Side-chain swaps in a nanobody against a luxR-type helix-turn-helix domain

A tryptophan at the end of a helix, flanked by a cysteine and a histidine, was the most distinctive residue of this site. The target was an HTH luxR-type domain-containing protein from an unclassified Planctomycetota bacterium, possibly just one domain of it, and the binder was a nanobody. Every structure and binding effect here was computed rather than measured, and may be mistaken.

Target sequence: MVFSAKYWDYLKKCWHLTPREIQIAKLVCMGLDNSRIGKKTGISYNTVRAHLVNIFRKMGVKGKAGLILGFIEAIQKTKF

Starting nanobody: EVQLVESGGGLVQAGGSLRLSCVASGIDISKSRMAWYRQPPGNERDWVATIGENIIYYADSVKGRFTVSRDNAKNTLYLQMNSLEPEDTATYYCWDMYRPIWGQGTLVTVSS

Predicted structure:
């Protein structure tokens, strides 16, 4: 799932995500698993998991599917 | 149009309690994912709590002291704050996932 560049700033603001958190969320939306996210971002698998837990807590969702659906819902309700 | 209006802030001594209210219009809060954020003086906004899909998450710094709840009949979100500490001093904002613009908020000042 790939969104246009202007939506990433909007999505980051929706849940006040840190730069690292939105970077990881983008890779989740591209379908990467945690191992590949870690390799691409230069951080450990466990650090990726810790960031994802924080993202899920901020968004009020339970997993990657909830993250993706939440982003879709936010984009659908915006009026760019 | 979604409108969120925060109230209930004030001056309280450490160890005290306050309940903040967020009255919503243009949105049915019973079906929404909502959050509380706070901005301490001179600092960036911090996440406080989220009420989402049948779950509620709290920041570690407030867990066990703060409680989020809803009154669907009044379309109102609450933040019950107990055992307040001076570091809880901040302007508090409620937030709907679909609105990227912050309102005025409600100021909470906790004196020692």
């Amino acid at each position: 799932m790939v969104f246009s560049a202007k939506y990433w700033d909007y999505l980051k603001k929706c849940w006040h995500l840190t730069p690292r958190e939105i970077q990881i969320a983008k890779l989740v939306c591209m379908g990467l698993d945690n191992s590949r996210i870690g390799k691409k971002t230069g951080i450990s698998y466990n650090t990726v998991r810790a960031h994802l837990v924080n993202i899920f807590r901020k968004m009020g969702v339970k997993g990657k599917a909830g993250l993706i659906l939440g982003f879709i819902e936010a984009i659908q309700k915006t009026k760019f | 149009e979604v409108q969120l209006v925060e109230s209930g802030g004030g001056l309280v001594q450490a160890g005290g309690s306050l309940r903040l209210s967020c009255v919503a219009s243009g949105i049915d809060i019973s079906k929404s994912r909502m959050a509380w954020y706070r901005q301490p003086p001179g600092n960036e906004r911090d996440w406080v709590a989220t009420i989402g899909e049948n779950i509620i998450y709290y920041a570690d710094s407030v867990k066990g002291r703060f409680t989020v709840s809803r009154d669907n009949a009044k379309n109102t979100l609450y933040l019950q704050m107990n055992s307040l500490e001076p570091e809880d001093t901040a302007t508090y904002y409620c937030w709907d996932m679909y609105r990227p613009i912050w309102g005025q908020g409600t100021l909470v000042t906790v004196s020692s």

Residues are numbered sequentially along each chain, not by an antibody scheme. Each candidate made one swap in the best design so far and was compared with it. At the outset, the model could not place the nanobody on the target with confidence.

The first candidate swapped Thr50 to Tyr in the binder's CDR2 and was less likely to bind, by the model. A small polar side chain became a large ring, but neither version had a dependable placement, so contacts could not explain the decline.

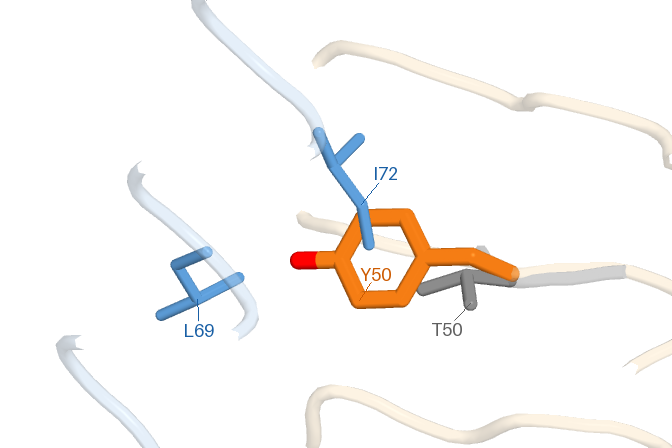
Thr50 to Tyr with target Leu69 and Ile72, the old binder laid onto the new pose; in the close-ups the old side chain is gray, the new one orange and target residues blue. Here and below, any dashes link polar atoms that lie close in one sampled model; only those that persist from model to model count as bonds in the text.

Swapping Gly52 to Pro, also in CDR2, lowered the predicted chance of binding. Proline restricts a backbone that glycine leaves flexible, though with both placements uncertain, that was only a possible cause.

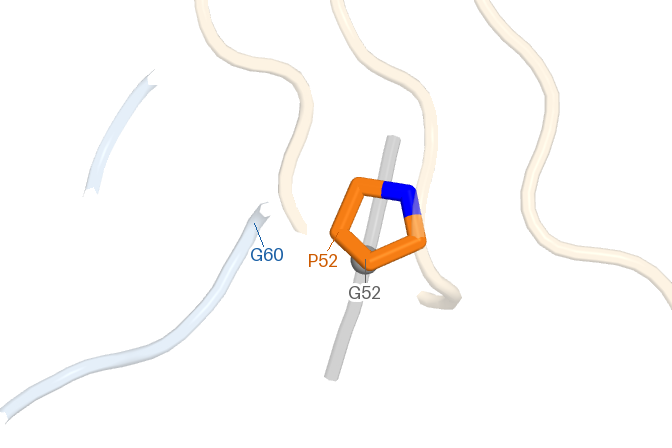
Gly52 to Pro, with target Gly60.

With Ile55 to Phe in the same loop, the model judged binding less likely. The position stayed hydrophobic and grew bulkier, and no trustworthy interface emerged.

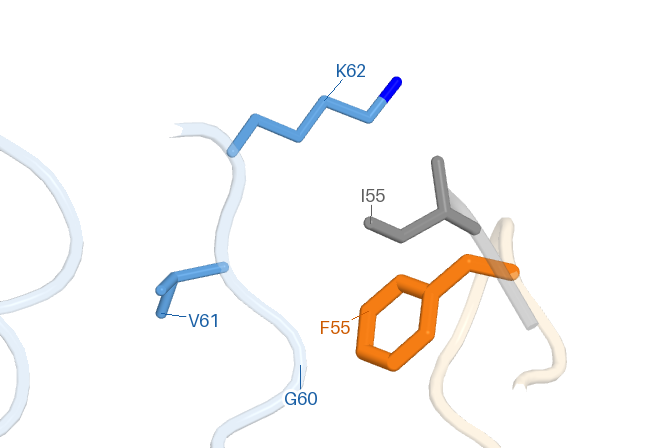
Ile55 to Phe, with target Gly60, Val61 and Lys62.

Tyr57 to Gly, further along CDR2, made the nanobody less likely to bind in the prediction. The whole aromatic side chain was removed, but there were no reliable contacts to show what it had contributed.

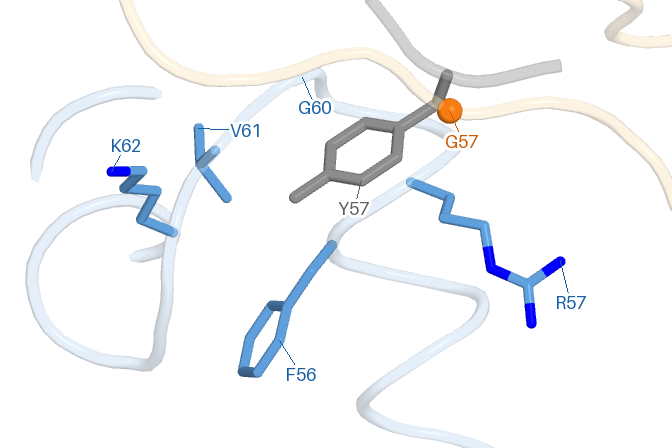
Tyr57 to Gly, with target Phe56, Arg57, Gly60, Val61 and Lys62.

Ile55 to Asn reduced the modelled likelihood of binding, and the placement remained uncertain. Neither an aromatic ring nor a polar amide had improved on isoleucine, for reasons the structures left open.

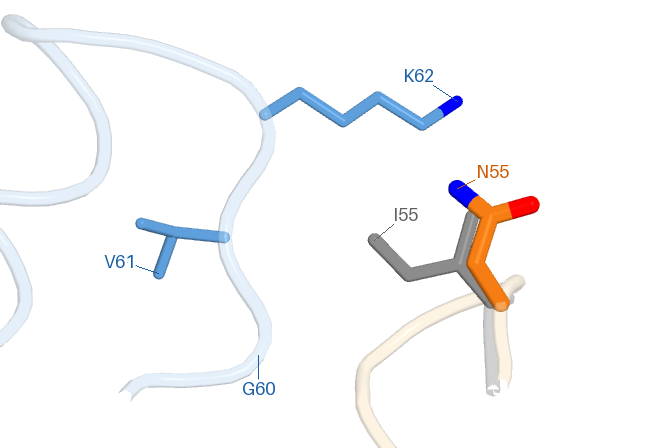
Ile55 to Asn, with target Gly60, Val61 and Lys62.

In CDR3, Tyr98 to Lys gave a candidate less likely to bind, by the model. A flexible, positively charged chain replaced the ring without settling the complex. The starting nanobody was still the best design so far.

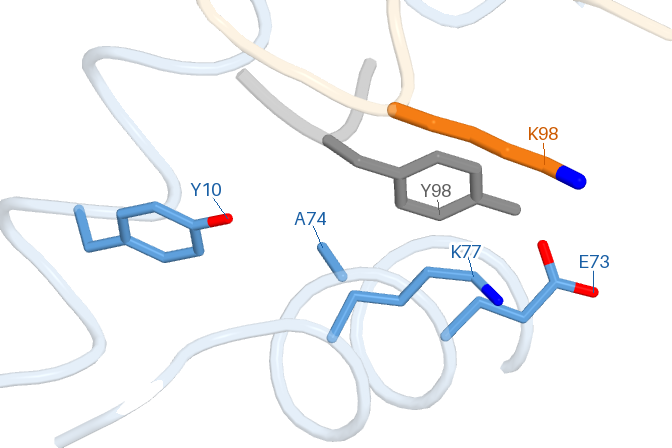
Tyr98 to Lys, with target Tyr10, Glu73, Ala74 and Lys77.

Next door, Met97 to Ser made predicted binding more likely. The nanobody could now be placed with some confidence, with Ser97 lying against target Trp15 and hydrogen bonding to it. A short side chain may have let CDR3 approach the tryptophan where the longer methionine could not. The swap was carried forward.

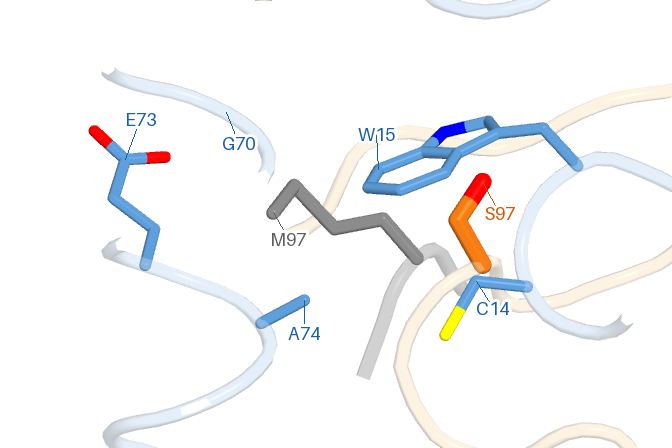
Met97 to Ser, with target Cys14, Trp15, Gly70, Glu73 and Ala74.

Thr50 to Asn, made in that new design, left it less likely to bind according to the model. The binder's threonine had rested against target Lys58 and hydrogen bonded to the backbone of target Arg57 and Lys58. With asparagine, the placement became unreliable. Since tyrosine had also done worse, the position probably suited a compact side chain whose hydroxyl could reach the target backbone.

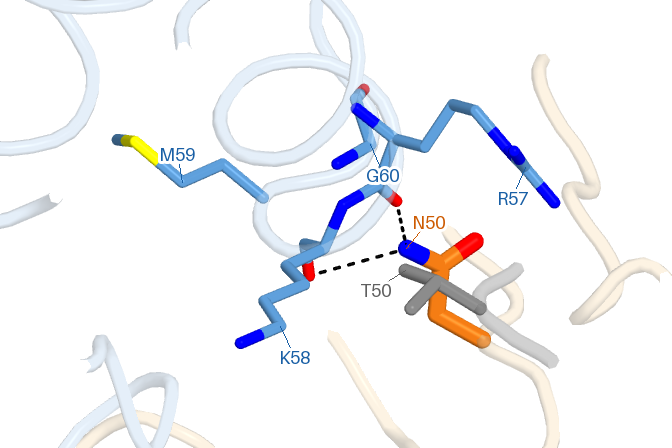
Thr50 to Asn, with target Arg57, Lys58, Met59 and Gly60.

Ser97 to Arg made binding far less likely in the model. Serine's hydrogen bond and close contact with target Trp15 gave way to an uncertain complex. Arginine, like methionine, was long, which supported the inference that there was little room beside the tryptophan.

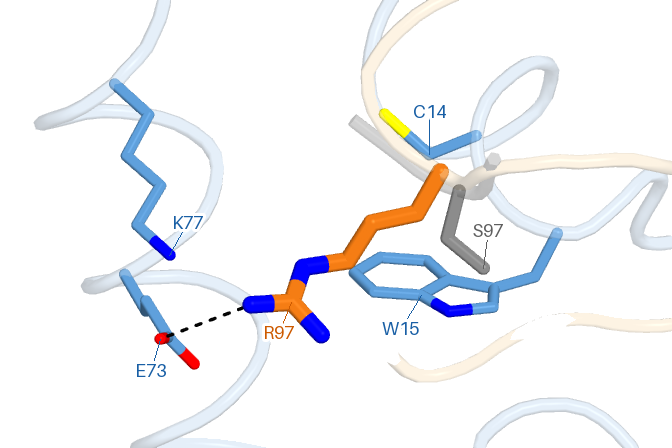
Ser97 to Arg, with target Cys14, Trp15, Glu73 and Lys77.

The candidate with Pro100 to Gln in CDR3 was more likely to bind, by the model. Proline had lain against target Tyr10 and Lys13. Glutamine kept those contacts and added a hydrogen bond to the backbone of Tyr10, which proline had no donor to make. Elsewhere, binder Trp95 came against target His16, and binder Ser97 gained a hydrogen bond to the backbone of target Cys14. The benefit may therefore have come from both the new amide and a better-seated loop. This became the best design so far.

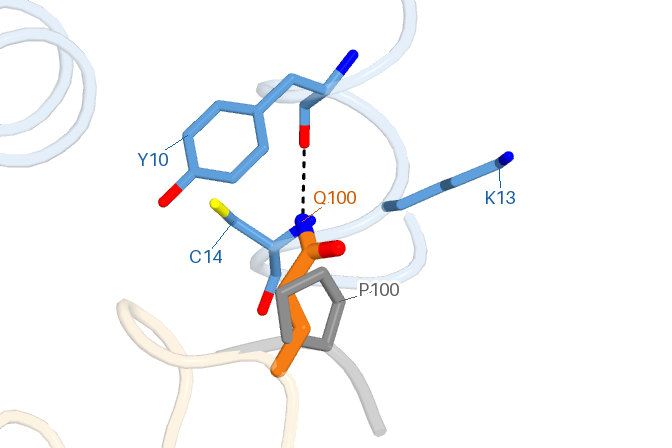
Pro100 to Gln, with target Tyr10, Lys13 and Cys14.

Tyr98 to Leu raised the predicted likelihood of binding. The binder's tyrosine had hydrogen bonded to target Glu73 and sat against Glu73, Ala74 and Lys77. Leucine gave up that bond, kept those neighbors and also reached target Trp15, while the bond from its backbone to target Tyr10 persisted. Binder Ser97 lost its hydrogen bond to Trp15 as well. An improvement despite these losses suggested that a snug nonpolar fit mattered more here, consistent with the earlier decline for charged lysine. Leu98 was kept alongside Ser97 and Gln100.

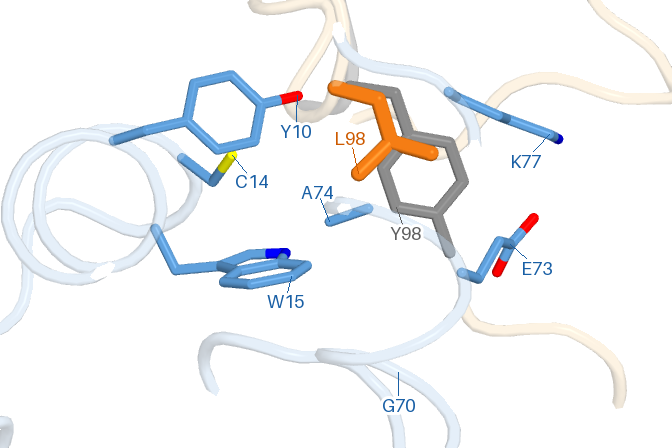
Tyr98 to Leu, with target Tyr10, Trp15, Glu73, Ala74 and Lys77.

Tyr57 to Gly was tried again in this updated design, which became much less likely to bind, by the model. This time the loss could be described. The binder's tyrosine had lain across target Phe56, Arg57 and Gly60 and hydrogen bonded to the backbone of target Val61. Glycine had no side chain for either role, and the model no longer placed the nanobody reliably.

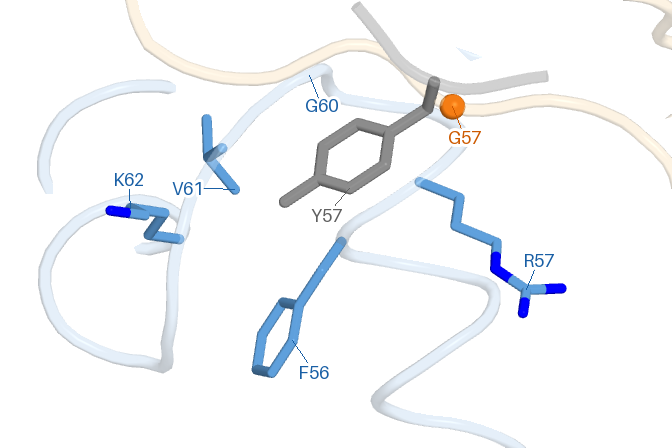
Tyr57 to Gly, with target Phe56, Arg57, Gly60, Val61 and Lys62.

For Tyr57 to Ile, the computed chance of binding fell sharply. Isoleucine offered hydrophobic bulk, but neither a flat ring nor a polar tip to reach target Val61, and the placement was again doubtful.

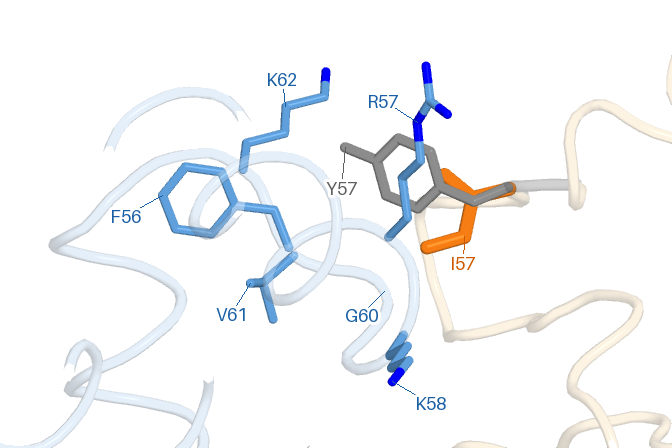
Tyr57 to Ile, the variant laid onto the earlier design's pose, with target Phe56, Arg57, Gly60 and Val61.

Back in CDR3, Ser97 to Asp was far less likely to bind, as modelled. Serine had touched target Trp15 and hydrogen bonded to the backbone of target Cys14, whereas aspartate yielded no dependable complex. Aspartate was fairly short, so length alone seemed an incomplete explanation at this position. Its carboxylate could not donate a hydrogen bond to a backbone carbonyl and would probably have been costly to bury.

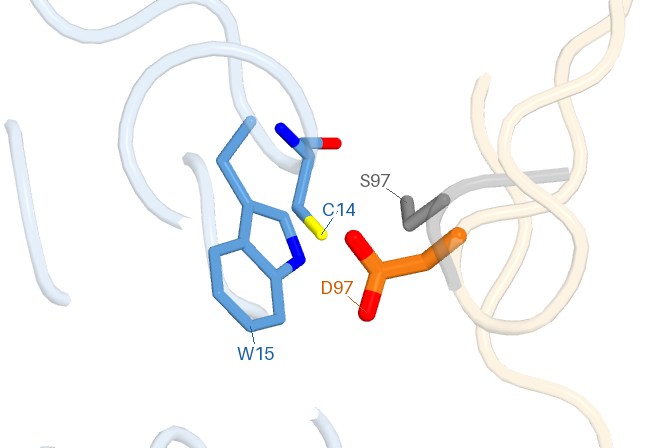
Ser97 to Asp, the variant laid onto the earlier design's pose, with target Cys14 and Trp15.

Gly52 to Ala left the nanobody about as likely to bind as before, by the model. The binder's glycine had only grazed target Gly60, and the added methyl group made firmer contact. Meanwhile, binder Ser97 lost its bond to the backbone of target Cys14, so the two effects may have offset each other. The position seemed to tolerate a methyl group better than proline's ring, but the best design so far kept glycine.

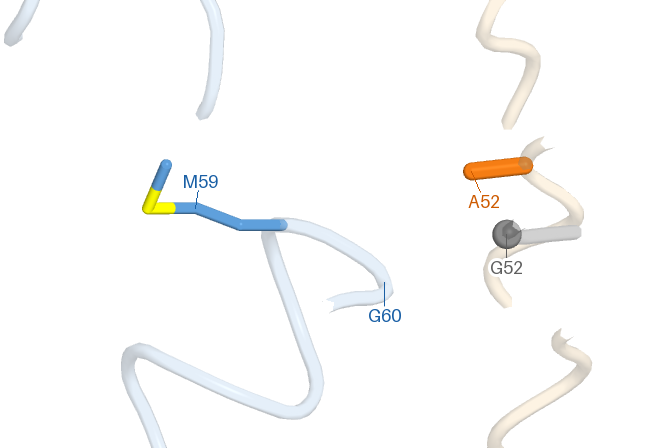
Gly52 to Ala, with target Met59 and Gly60.

Tyr57 to Phe made the candidate much less likely to bind in the prediction. The ring remained and only the hydroxyl was removed, yet confidence in the placement was lost. This pointed to the hydrogen bond with the backbone of target Val61 as a key part of the tyrosine's role.

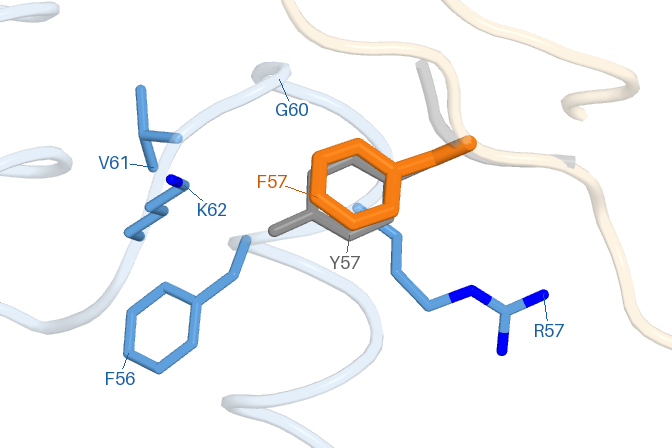
Tyr57 to Phe, with target Phe56, Arg57, Gly60, Val61 and Lys62.

With Tyr57 to Leu, the model found binding far less likely. Leucine could not supply the bond to target Val61 either, and no reliable contacts replaced the tyrosine's. A side chain that had helped in CDR3 did not suit this stretch of exposed target backbone.

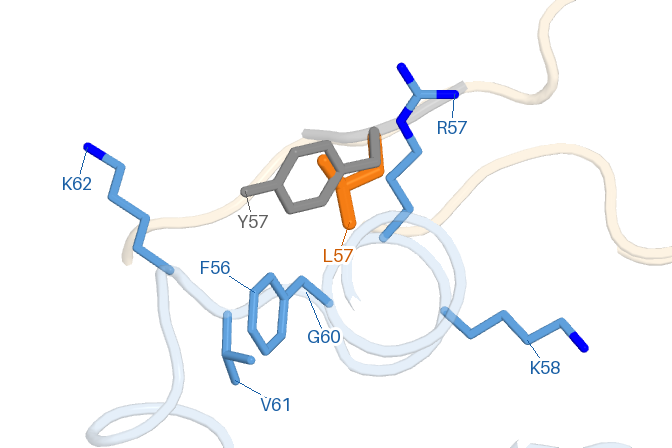
Tyr57 to Leu, the variant laid onto the earlier design's pose, with target Phe56, Arg57, Gly60 and Val61.

Tyr57 to Asp cut the predicted likelihood of binding steeply. Although target Arg57 was close enough to suggest a charge pairing, the complex became uncertain. Taken together, the replacements implied that the position needed both the ring and the hydroxyl held at its far end.

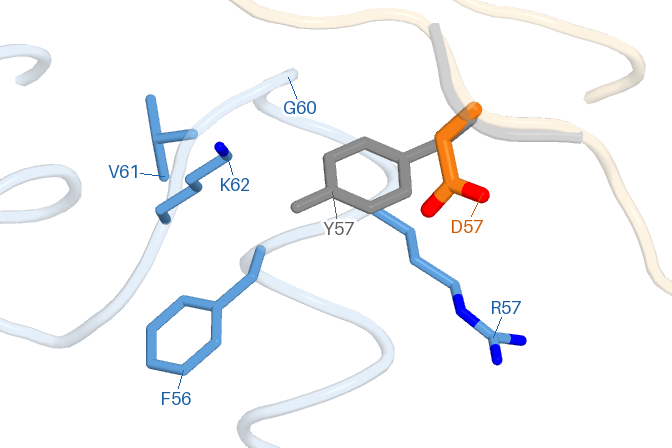
Tyr57 to Asp, with target Phe56, Arg57, Gly60, Val61 and Lys62.

The best design overall carried Met97 to Ser, Tyr98 to Leu and Pro100 to Gln, all in CDR3. By the model it was far more likely to bind than the starting nanobody, although its predicted interface was only moderately confident.

Final nanobody: EVQLVESGGGLVQAGGSLRLSCVASGIDISKSRMAWYRQPPGNERDWVATIGENIIYYADSVKGRFTVSRDNAKNTLYLQMNSLEPEDTATYYCWDSLRQIWGQGTLVTVSS

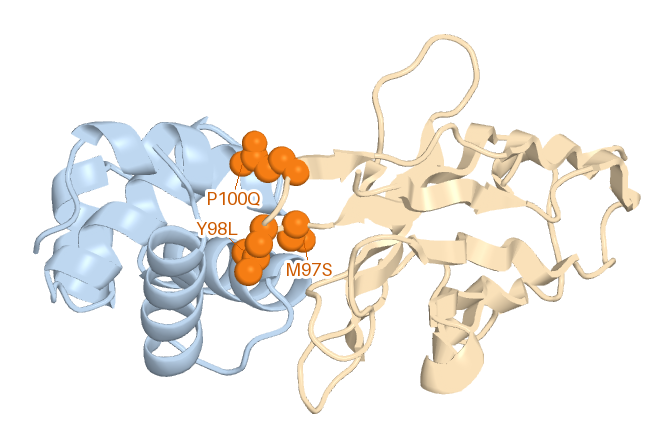
The whole final complex, with the target in pale blue, the binder in pale orange and the side chains that differ from the start as orange spheres.

Around target Trp15, the predictions favored a close-fitting CDR3. Binder position 97 was best small and neutral, with serine touching Trp15 and bonding to the backbone of target Cys14. Position 98 suited a nonpolar leucine among target Trp15, Glu73, Ala74 and Lys77. Position 100 suited a hydrogen bond donor, with glutamine reaching the backbone of target Tyr10.

Along target Phe56 to Lys62, the predictions favored hydroxyls that met the backbone: binder Tyr57 at target Val61 and binder Thr50 at target Lys58. Binder position 52 took glycine or alanine, and Ile55 lay against target Lys62. Other modelled contacts were never tested by a swap. Binder Tyr37, Trp95 and Trp102 gathered around target His16, and binder Trp47 lay against target Arg57 and Lys58. Salt bridges joined binder Arg33 to target Glu73 and binder Asp60 to target Arg57.

Above all, the predictions argued against replacing binder Tyr57, even with phenylalanine, and against long or charged side chains at position 97. They also disfavored asparagine at 50 and, on weaker evidence from designs that could not be placed, tyrosine at 50, proline at 52, phenylalanine or asparagine at 55 and lysine at 98.